Edits to a minibinder directed at an N-acetyltransferase

The starting design was a 67-residue minibinder that laid its first strand along a strand of the target, an N-acetyltransferase, and rested its helix against a neighbouring hydrophobic patch. All structures were computed rather than measured, and each change in binding reflects how a predictive model judged the variant's interface.

Target sequence: MINLERHMQRVMADTGNPNLLNEIQDACRKKQAFCFGAPDAQIVLKPMVKDGIPYVLVWLGICDGCDGVARYLPEVKKLTRMSGGRWAEFHTTRKGFIRLGKRLGFERMPDDEDGFMVFRIRV

Starting design: MEVSIYGEGYSVDLKEKEINGKKKIVLKAYKYDKNKKVIKEKTLEIDADKYTFSEIVDIALEKLKEN

A model of the two together, with the target as the first chain:
Amino acid sequence: MINLERHMQRVMADTGNPNLLNEIQDACRKKQAFCFGAPDAQIVLKPMVKDGIPYVLVWLGICDGCDGVARYLPEVKKLTRMSGGRWAEFHTTRKGFIRLGKRLGFERMPDDEDGFMVFRIRV
Amino acid sequence: MEVSIYGEGYSVDLKEKEINGKKKIVLKAYKYDKNKKVIKEKTLEIDADKYTFSEIVDIALEKLKEN
């Protein structure tokens, strides 16, 4: 099991949000977000609603290895459907997802309010 | 599908199965002590596509309260 805390230092530095781990832990405690795991991966999913339509934010994704997105996308899609969500989306600063997201079937949406790239996949 | 939900002092394994043409989820709920050792384990079956994640966690935690 990957410990969420071990990987968070890099993510908080990359996003400029030193409180991110506390925010995620608080949301999970309140059952507003959920920490899922597999042997080599840990993801935090947050059910959301936009214009009355449920969806899932992939708030955090940590995987051992570069192919983790491709390996666990089917599971993220299933978890999104289980929550009643119509799509899953994530926000990232990593330019490598421009090519990988397209290859995996993600649609690139307008950047978010903080300028992060947004990728969405319908389920 | 086989995934785990992790929380403070517990975890819940979810495994989707099809039984007689109906989709079910088998929940295996675990309670841990301060040393991360399993001190209690419960298994139950729920209908797939019926519950939110919050409800699934509540069901698992309530089951763990049984003797």

The binder's S4 and Y6 made backbone hydrogen bonds with target G37 and C35, while its V3, I5 and Y6 lay against target F36. Binder F53 sat among target F34, F36, L79, M82 and S83, and binder V57 met target K31 and F34. Binder M1 rested on the target helix at K78, L79 and M82. Salt bridges joined binder E8 to target R29 and binder D58 to target K31. Every edit below was made in the binder and compared with the best design up to that point, called the working design.

Trial 1 combined I5H, A48N and F53L and was predicted to strengthen binding. In the first strand, H5 kept the isoleucine's contact with target F36, reached F34 and added a hydrogen bond to the C35 backbone. The loop residue N48 hydrogen-bonded to target K78, where alanine had made no steady contact, and binder D49 formed a salt bridge with the same lysine. In the helix, the smaller L53 gave up target L79 but kept the rest of the patch and gained a backbone hydrogen bond with M82. The gain could not be assigned to one edit, and all three were carried forward.

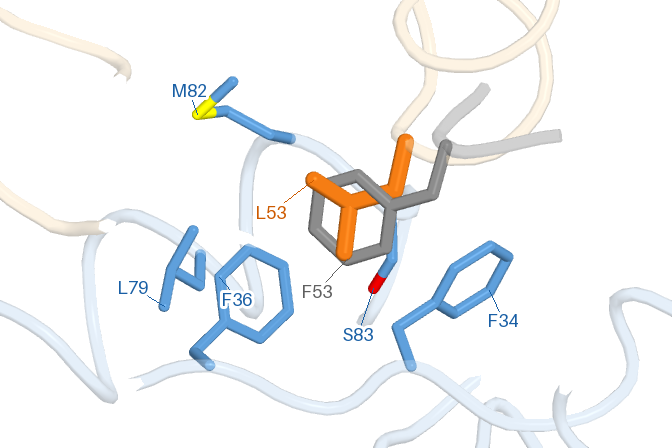
F53L beside target F34, F36, L79, M82 and S83, with the old side chain in gray, the new one in orange and the target's residues in blue. In every panel, a dashed line is a polar contact in that particular model; the text follows the consensus of the predictions, so the two can differ.

Trial 2, the reversion N48A, left predicted binding about the same. The hydrogen bond to target K78 disappeared, as did the salt bridge from binder D49, while binder M1 gained contact with target M82. These polar links apparently added little, which suggested that the earlier gain owed more to I5H, F53L or both. The working design kept N48.

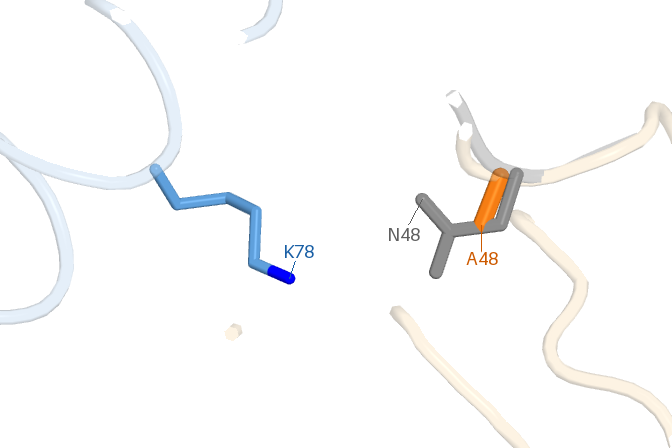
N48A beside target K78.

In trial 3, M1P, V3R and K15E together were predicted to weaken binding greatly. Binder M1 had lain against target E75, K78 and L79, and V3 against F36, E75 and L79, whereas K15 in the second strand had no steady partner. The variant could not be placed reliably, so its new contacts were unknown. Replacing two hydrophobic contact residues at once may have loosened this end of the binder. None of the edits was retained.

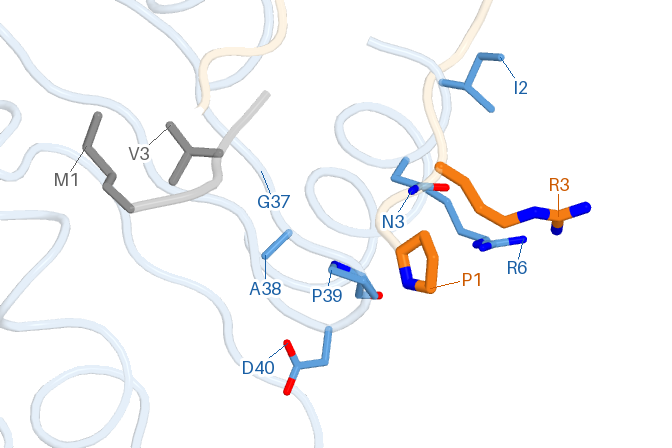
V3R and M1P, with the variant laid onto the earlier design's pose, near target I2, N3, R6, G37, A38, P39 and D40.

Trial 4 introduced E2L, S4M and Y51H, for a large predicted strengthening of binding. The glutamate at position 2 had made no steady contact, but the leucine settled among target F36, G37, I43, Y72 and E75, with a backbone hydrogen bond to E75. M4 lay against target F34 and F36, and the loop residue H51 grazed M82 and S83, much as the tyrosine had grazed M82.

The pose also shifted. Binder V3 and H5 now made the backbone hydrogen bonds to target G37 and C35, and binder Y6 moved against K31. Binder V3 left target F36, and M1 left K78 and L79. Covering the target's aromatic surface with leucine and methionine was a plausible source of the gain, although neither edit was tested alone. This variant became the working design.

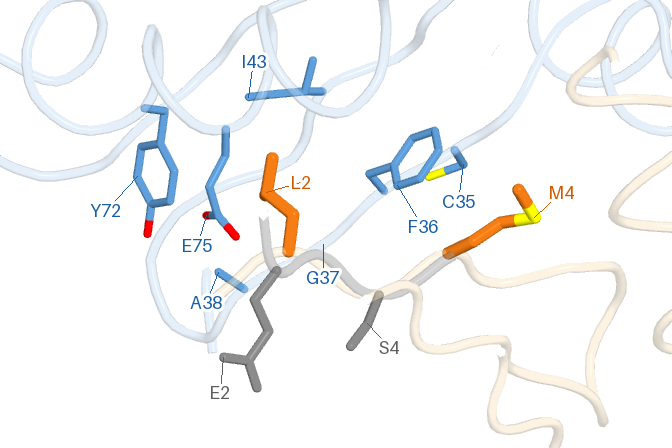
E2L and S4M, with the old binder laid onto the new pose, beside target C35, F36, G37, I43, Y72 and E75.

In trial 5, G7E alone was predicted to weaken binding sharply. The glycine, in the loop after the first strand, had no steady target contact, and the variant had no dependable placement. Contacts therefore did not explain the loss. Glycine allows backbone angles that other residues strain to adopt, and this turn may have needed them. G7 stayed.

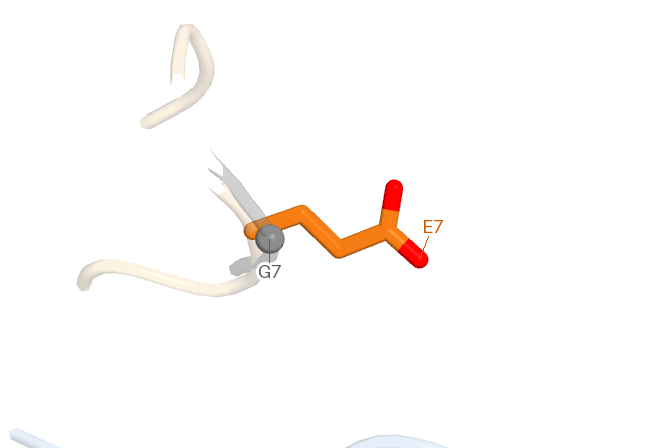
G7E, with no target residue close enough to be drawn.

Trial 6 made M1Q, Y6W and L53E, and predicted binding was much weaker. Binder M1 had only brushed target G37, A38 and E75, Y6 had leaned on K31, and L53 had sat against F34, F36 and S83. The model could not settle on a complex. A carboxylate facing two phenylalanines would be costly to bury, making L53E a likely contributor, but the bulkier W6 or the polar Q1 could also have mattered. The variant was dropped.

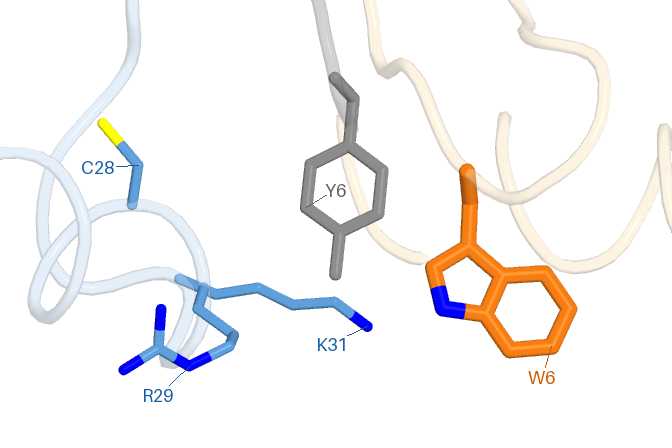
Y6W, with the variant laid onto the earlier design's pose, near target C28, R29 and K31.

Trial 7, I25A in the third strand, was predicted to weaken binding. The isoleucine had rested against target M82, which the alanine scarcely reached. Binder D49 also lost its hydrogen bonds to the backbone of target M82 and G84, and binder K23 came near the like-charged target R81. The cost may have come from these neighbouring changes as much as from the shorter side chain. I25 was kept.

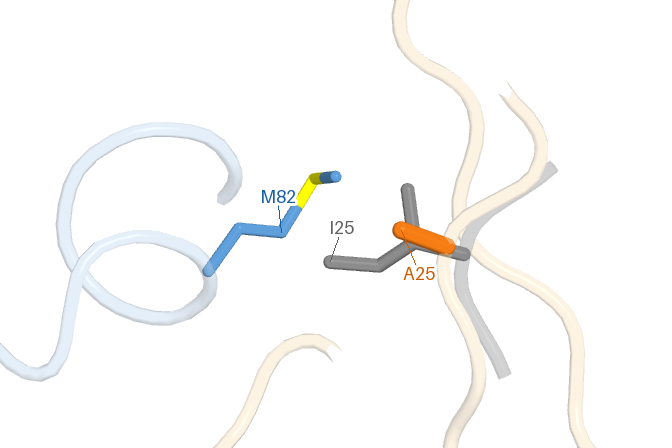
I25A beside target M82.

With L2M, E16Y and V57F, trial 8 gave a large predicted weakening of binding. Each edit replaced a contact residue: L2 in its site by target F36, I43 and Y72, V57 against F34, and E16 of the second strand, which lay along K78 and M82 and formed a salt bridge with R81. No reliable pose emerged. Tyrosine could not preserve that charge pair, and the larger phenylalanine may have crowded target F34, but the effects could not be separated. The working design was unchanged.

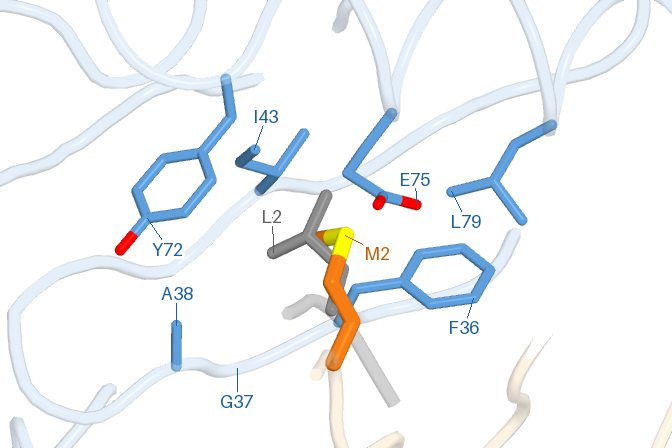
L2M beside target F36, G37, I43, Y72, E75 and L79.

Trial 9 tested M1P alone, and it was predicted to strengthen binding. Like the methionine, the proline made only glancing contact with target G37, A38 and E75, so the contacts gave no explanation. Proline may have stiffened the terminus next to binder L2. The edit had been part of the weaker variant in trial 3, when M1 still lay on the target helix, and it was now carried forward.

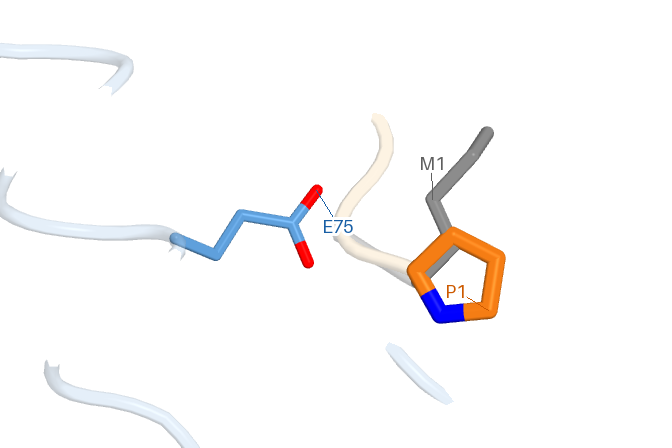
M1P beside target E75.

Trial 10 changed a helix residue, L61Y, and binding was predicted to weaken greatly. Neither side chain made steady contact with the target. Elsewhere, however, binder Y6 lost target K31, binder N48 lost its contact with M82, and binder D49 lost its backbone hydrogen bond to M82. These scattered losses suggested that the larger ring disturbed the binder's own packing. L61 stayed.

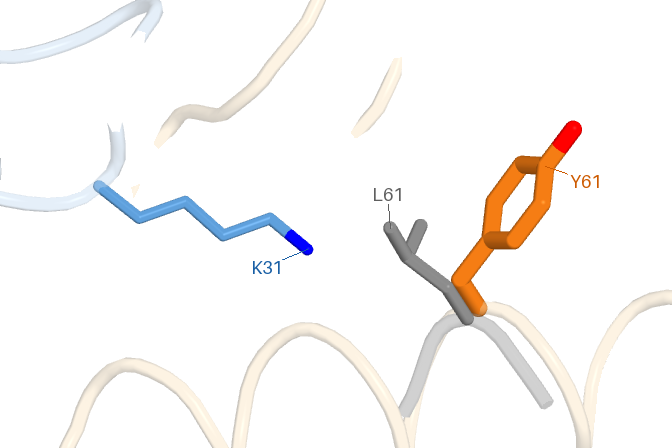
L61Y near target K31.

In trial 11, H51N, L53Y and D58Q were together predicted to make binding far weaker. Binder H51 had lightly touched target M82 and S83, L53 had fitted among F34, F36, P47 and S83, and D58 had paired with K31. The variant's position was too uncertain to show new contacts. Glutamine removed the charge needed for the salt bridge, and tyrosine brought bulk and a hydroxyl to a largely nonpolar site, either of which could have contributed. The edits were discarded.

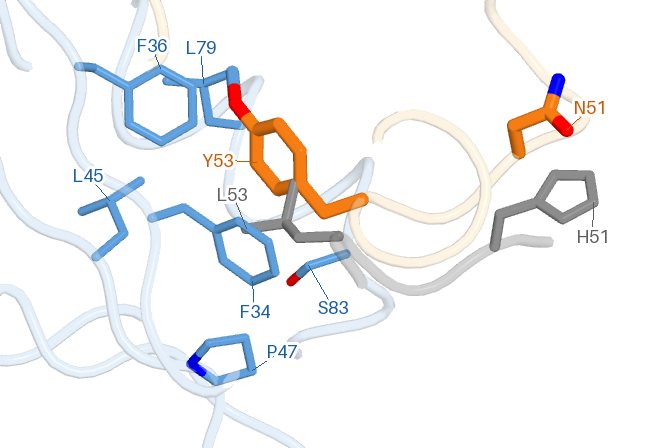
L53Y and H51N beside target F34, F36, L45, P47, L79 and S83.

Trial 12, D49G, was predicted to strengthen binding. The glycine kept the backbone hydrogen bond with target M82 but lost the aspartate's bond to the G84 backbone. Since a contact was lost, the benefit perhaps came from an easier loop conformation, or from removing a negative charge near the end of the target helix, where backbone carbonyls point outward. G49 joined the working design.

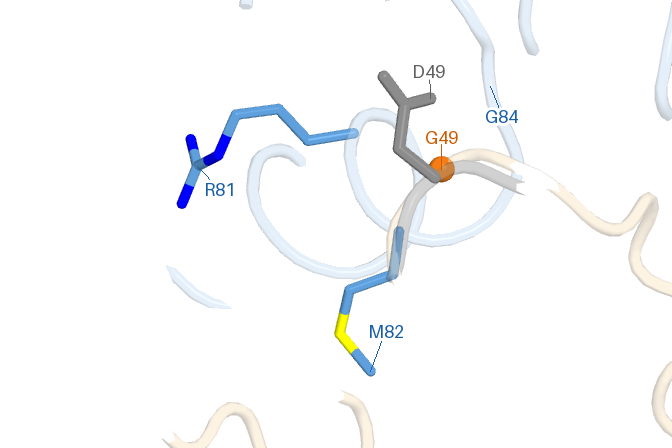
D49G beside target R81, M82 and G84.

In trial 13, S54A made no appreciable difference to predicted binding. Serine and alanine at this helix position both just brushed target K31 and F34, so the hydroxyl seemed to have no important role. The working design retained S54.

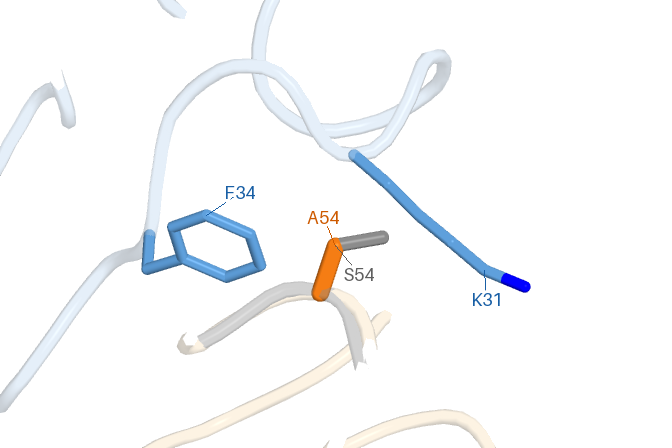
S54A beside target K31 and F34.

Trial 14 combined L2K, H51Y and L53F and was predicted to weaken binding by a large margin. Where the leucine had met target F36, G37, I43, Y72 and E75, K2 only grazed G37. Y51 touched target M82, S83 and G84 as lightly as histidine had, and F53 stayed in the hydrophobic patch, exchanging P47 for L45 and L79. Binder K23 also approached the like-charged target R81. The clearest loss was the site vacated at position 2, probably a poor home for a lysine's charge, though that edit was not isolated. The variant was set aside.

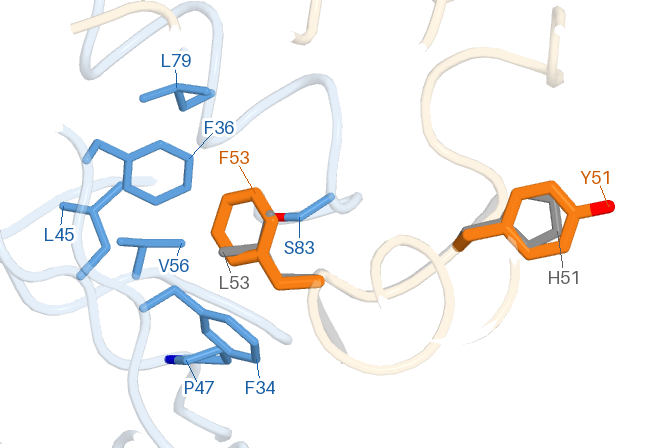
L53F and H51Y beside target F34, F36, L45, P47, L79 and S83.

For trial 15, the edits were L14W, H51S and L53V, and predicted binding weakened greatly. Binder L14 in the second strand had lain against target M82, H51 at the rim of the interface, and L53 against F34, F36, P47 and S83. No trustworthy complex was obtained. Tryptophan may have been too large beside M82, and valine, which is shorter than leucine and less suited to a helix, may have underfilled the patch. None was adopted.

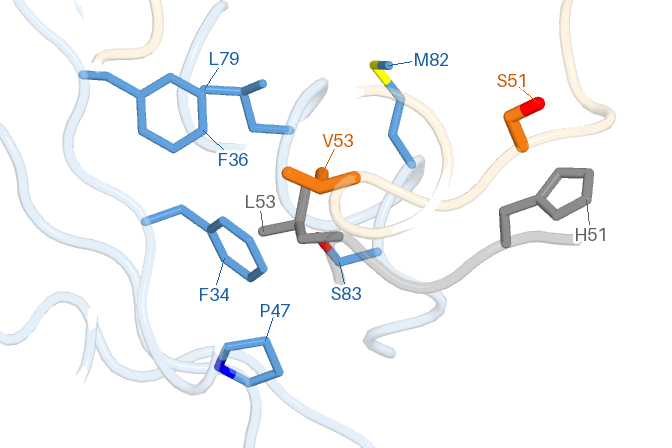
L53V and H51S beside target F34, F36, P47, L79, M82 and S83.

Trial 16 altered the first strand with V3E, H5L and Y6N, for a large predicted weakening of binding. Binder V3 and H5 had paired through their backbones with target G37 and C35, and Y6 had rested on K31. The model could not dock this variant with confidence. Backbone bonds need no particular side chain, but glutamate and asparagine favor strands less than valine and tyrosine do, so the pairing may have suffered. The working design stood.

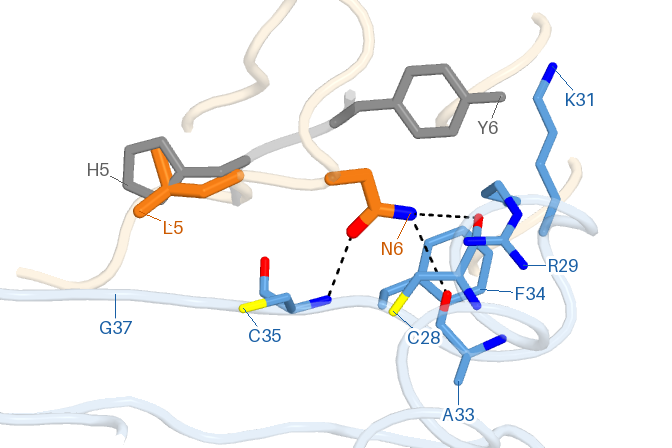
Y6N and H5L near target C28, R29, K31, F34, C35 and G37.

Trial 17 repeated I25A, now with P1 and G49 present, and predicted binding was essentially unchanged. The alanine again nearly lost touch with target M82. This time binder L14 gained a backbone hydrogen bond to target K78 and contact with L79, and binder L2 regained a backbone hydrogen bond to E75. These may have offset the loss, suggesting that the cost in trial 7 depended on the surrounding sequence. The edit was not taken up.

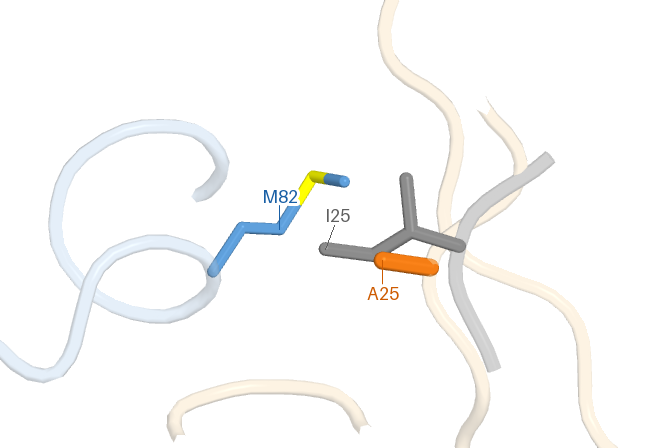
I25A beside target M82.

Trial 18, A60S, also left predicted binding about level. Neither residue at this helix position had a steady target contact. Binder Y6 lost target K31 and binder L53 lost P47 without evident cost, so those contacts appeared secondary. A60 was kept.

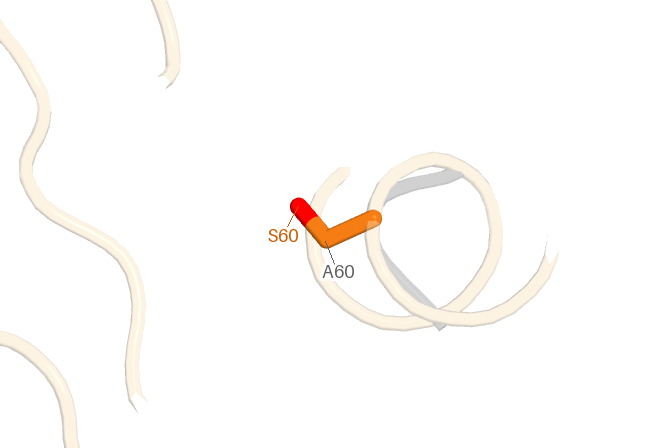
A60S, with no target residue close enough to be drawn.

Trial 19 brought together V3R, K15E and I25A and was predicted to strengthen binding. R3 preserved the backbone hydrogen bond with target G37. The lysine at position 15 had only grazed target M82, whereas E15 formed a salt bridge with K78, despite lying near the like-charged E75. A25 again receded from target M82, and binder L14 again engaged K78 and L79.

Because I25A alone had been neutral in trial 17, the gain probably involved the new salt bridge or R3. V3R and K15E had both been in the much weaker variant of trial 3, but the pose had since shifted, and position 3 no longer covered target F36. All three edits were carried forward.

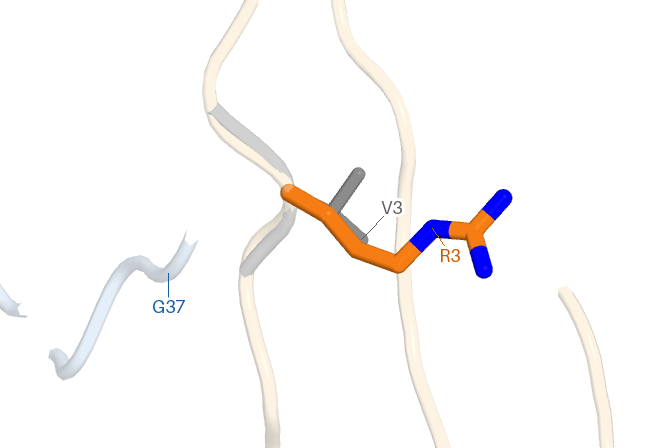
V3R beside target G37.

The design from trial 19 was the best overall, with a confidently modelled interface and far stronger predicted binding than the start. It carried M1P, E2L, V3R, S4M, I5H, K15E, I25A, A48N, D49G, Y51H and F53L.

Final design: PLRMHYGEGYSVDLEEKEINGKKKAVLKAYKYDKNKKVIKEKTLEIDNGKHTLSEIVDIALEKLKEN

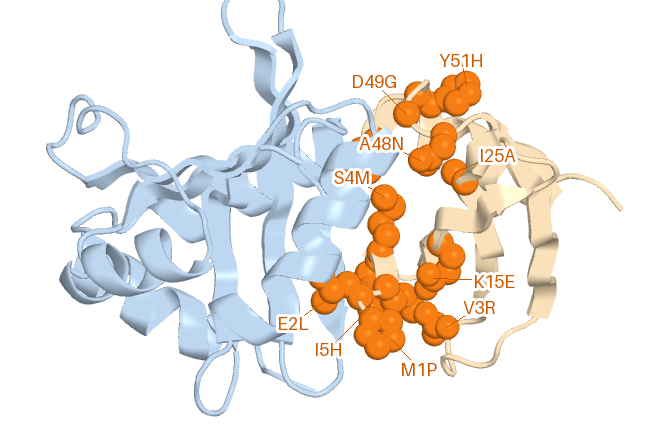
The whole final complex, with the target in pale blue, the binder in pale orange and the side chains that differ from the start as orange spheres.

Taken together, the predictions favored a binder that paired its first strand with target G37 and C35, through the backbone at positions 3 and 5, and covered the adjacent nonpolar surface with medium-sized hydrophobic side chains. These were leucine at position 2 against target F36, I43, Y72 and L79, methionine at 4 and leucine at 53 against F34 and F36, valine at 57 against F34, and leucine at 14 against L79 and M82. Around this core, the favored design placed acidic residues at 15, 16 and 58, opposite target K78, R81 and K31. Most of these preferences were inferred from grouped edits, whereas single edits directly supported proline at 1 and glycine at 49.

The predictions disfavored variants that put a charge into the hydrophobic sites at 2 or 53, or larger rings at 14, 53 or 57, although other edits always accompanied those changes. They also favored leaving binder G7 and L61 alone, since glutamate and tyrosine, respectively, were costly there even though neither original residue made steady contact with the target.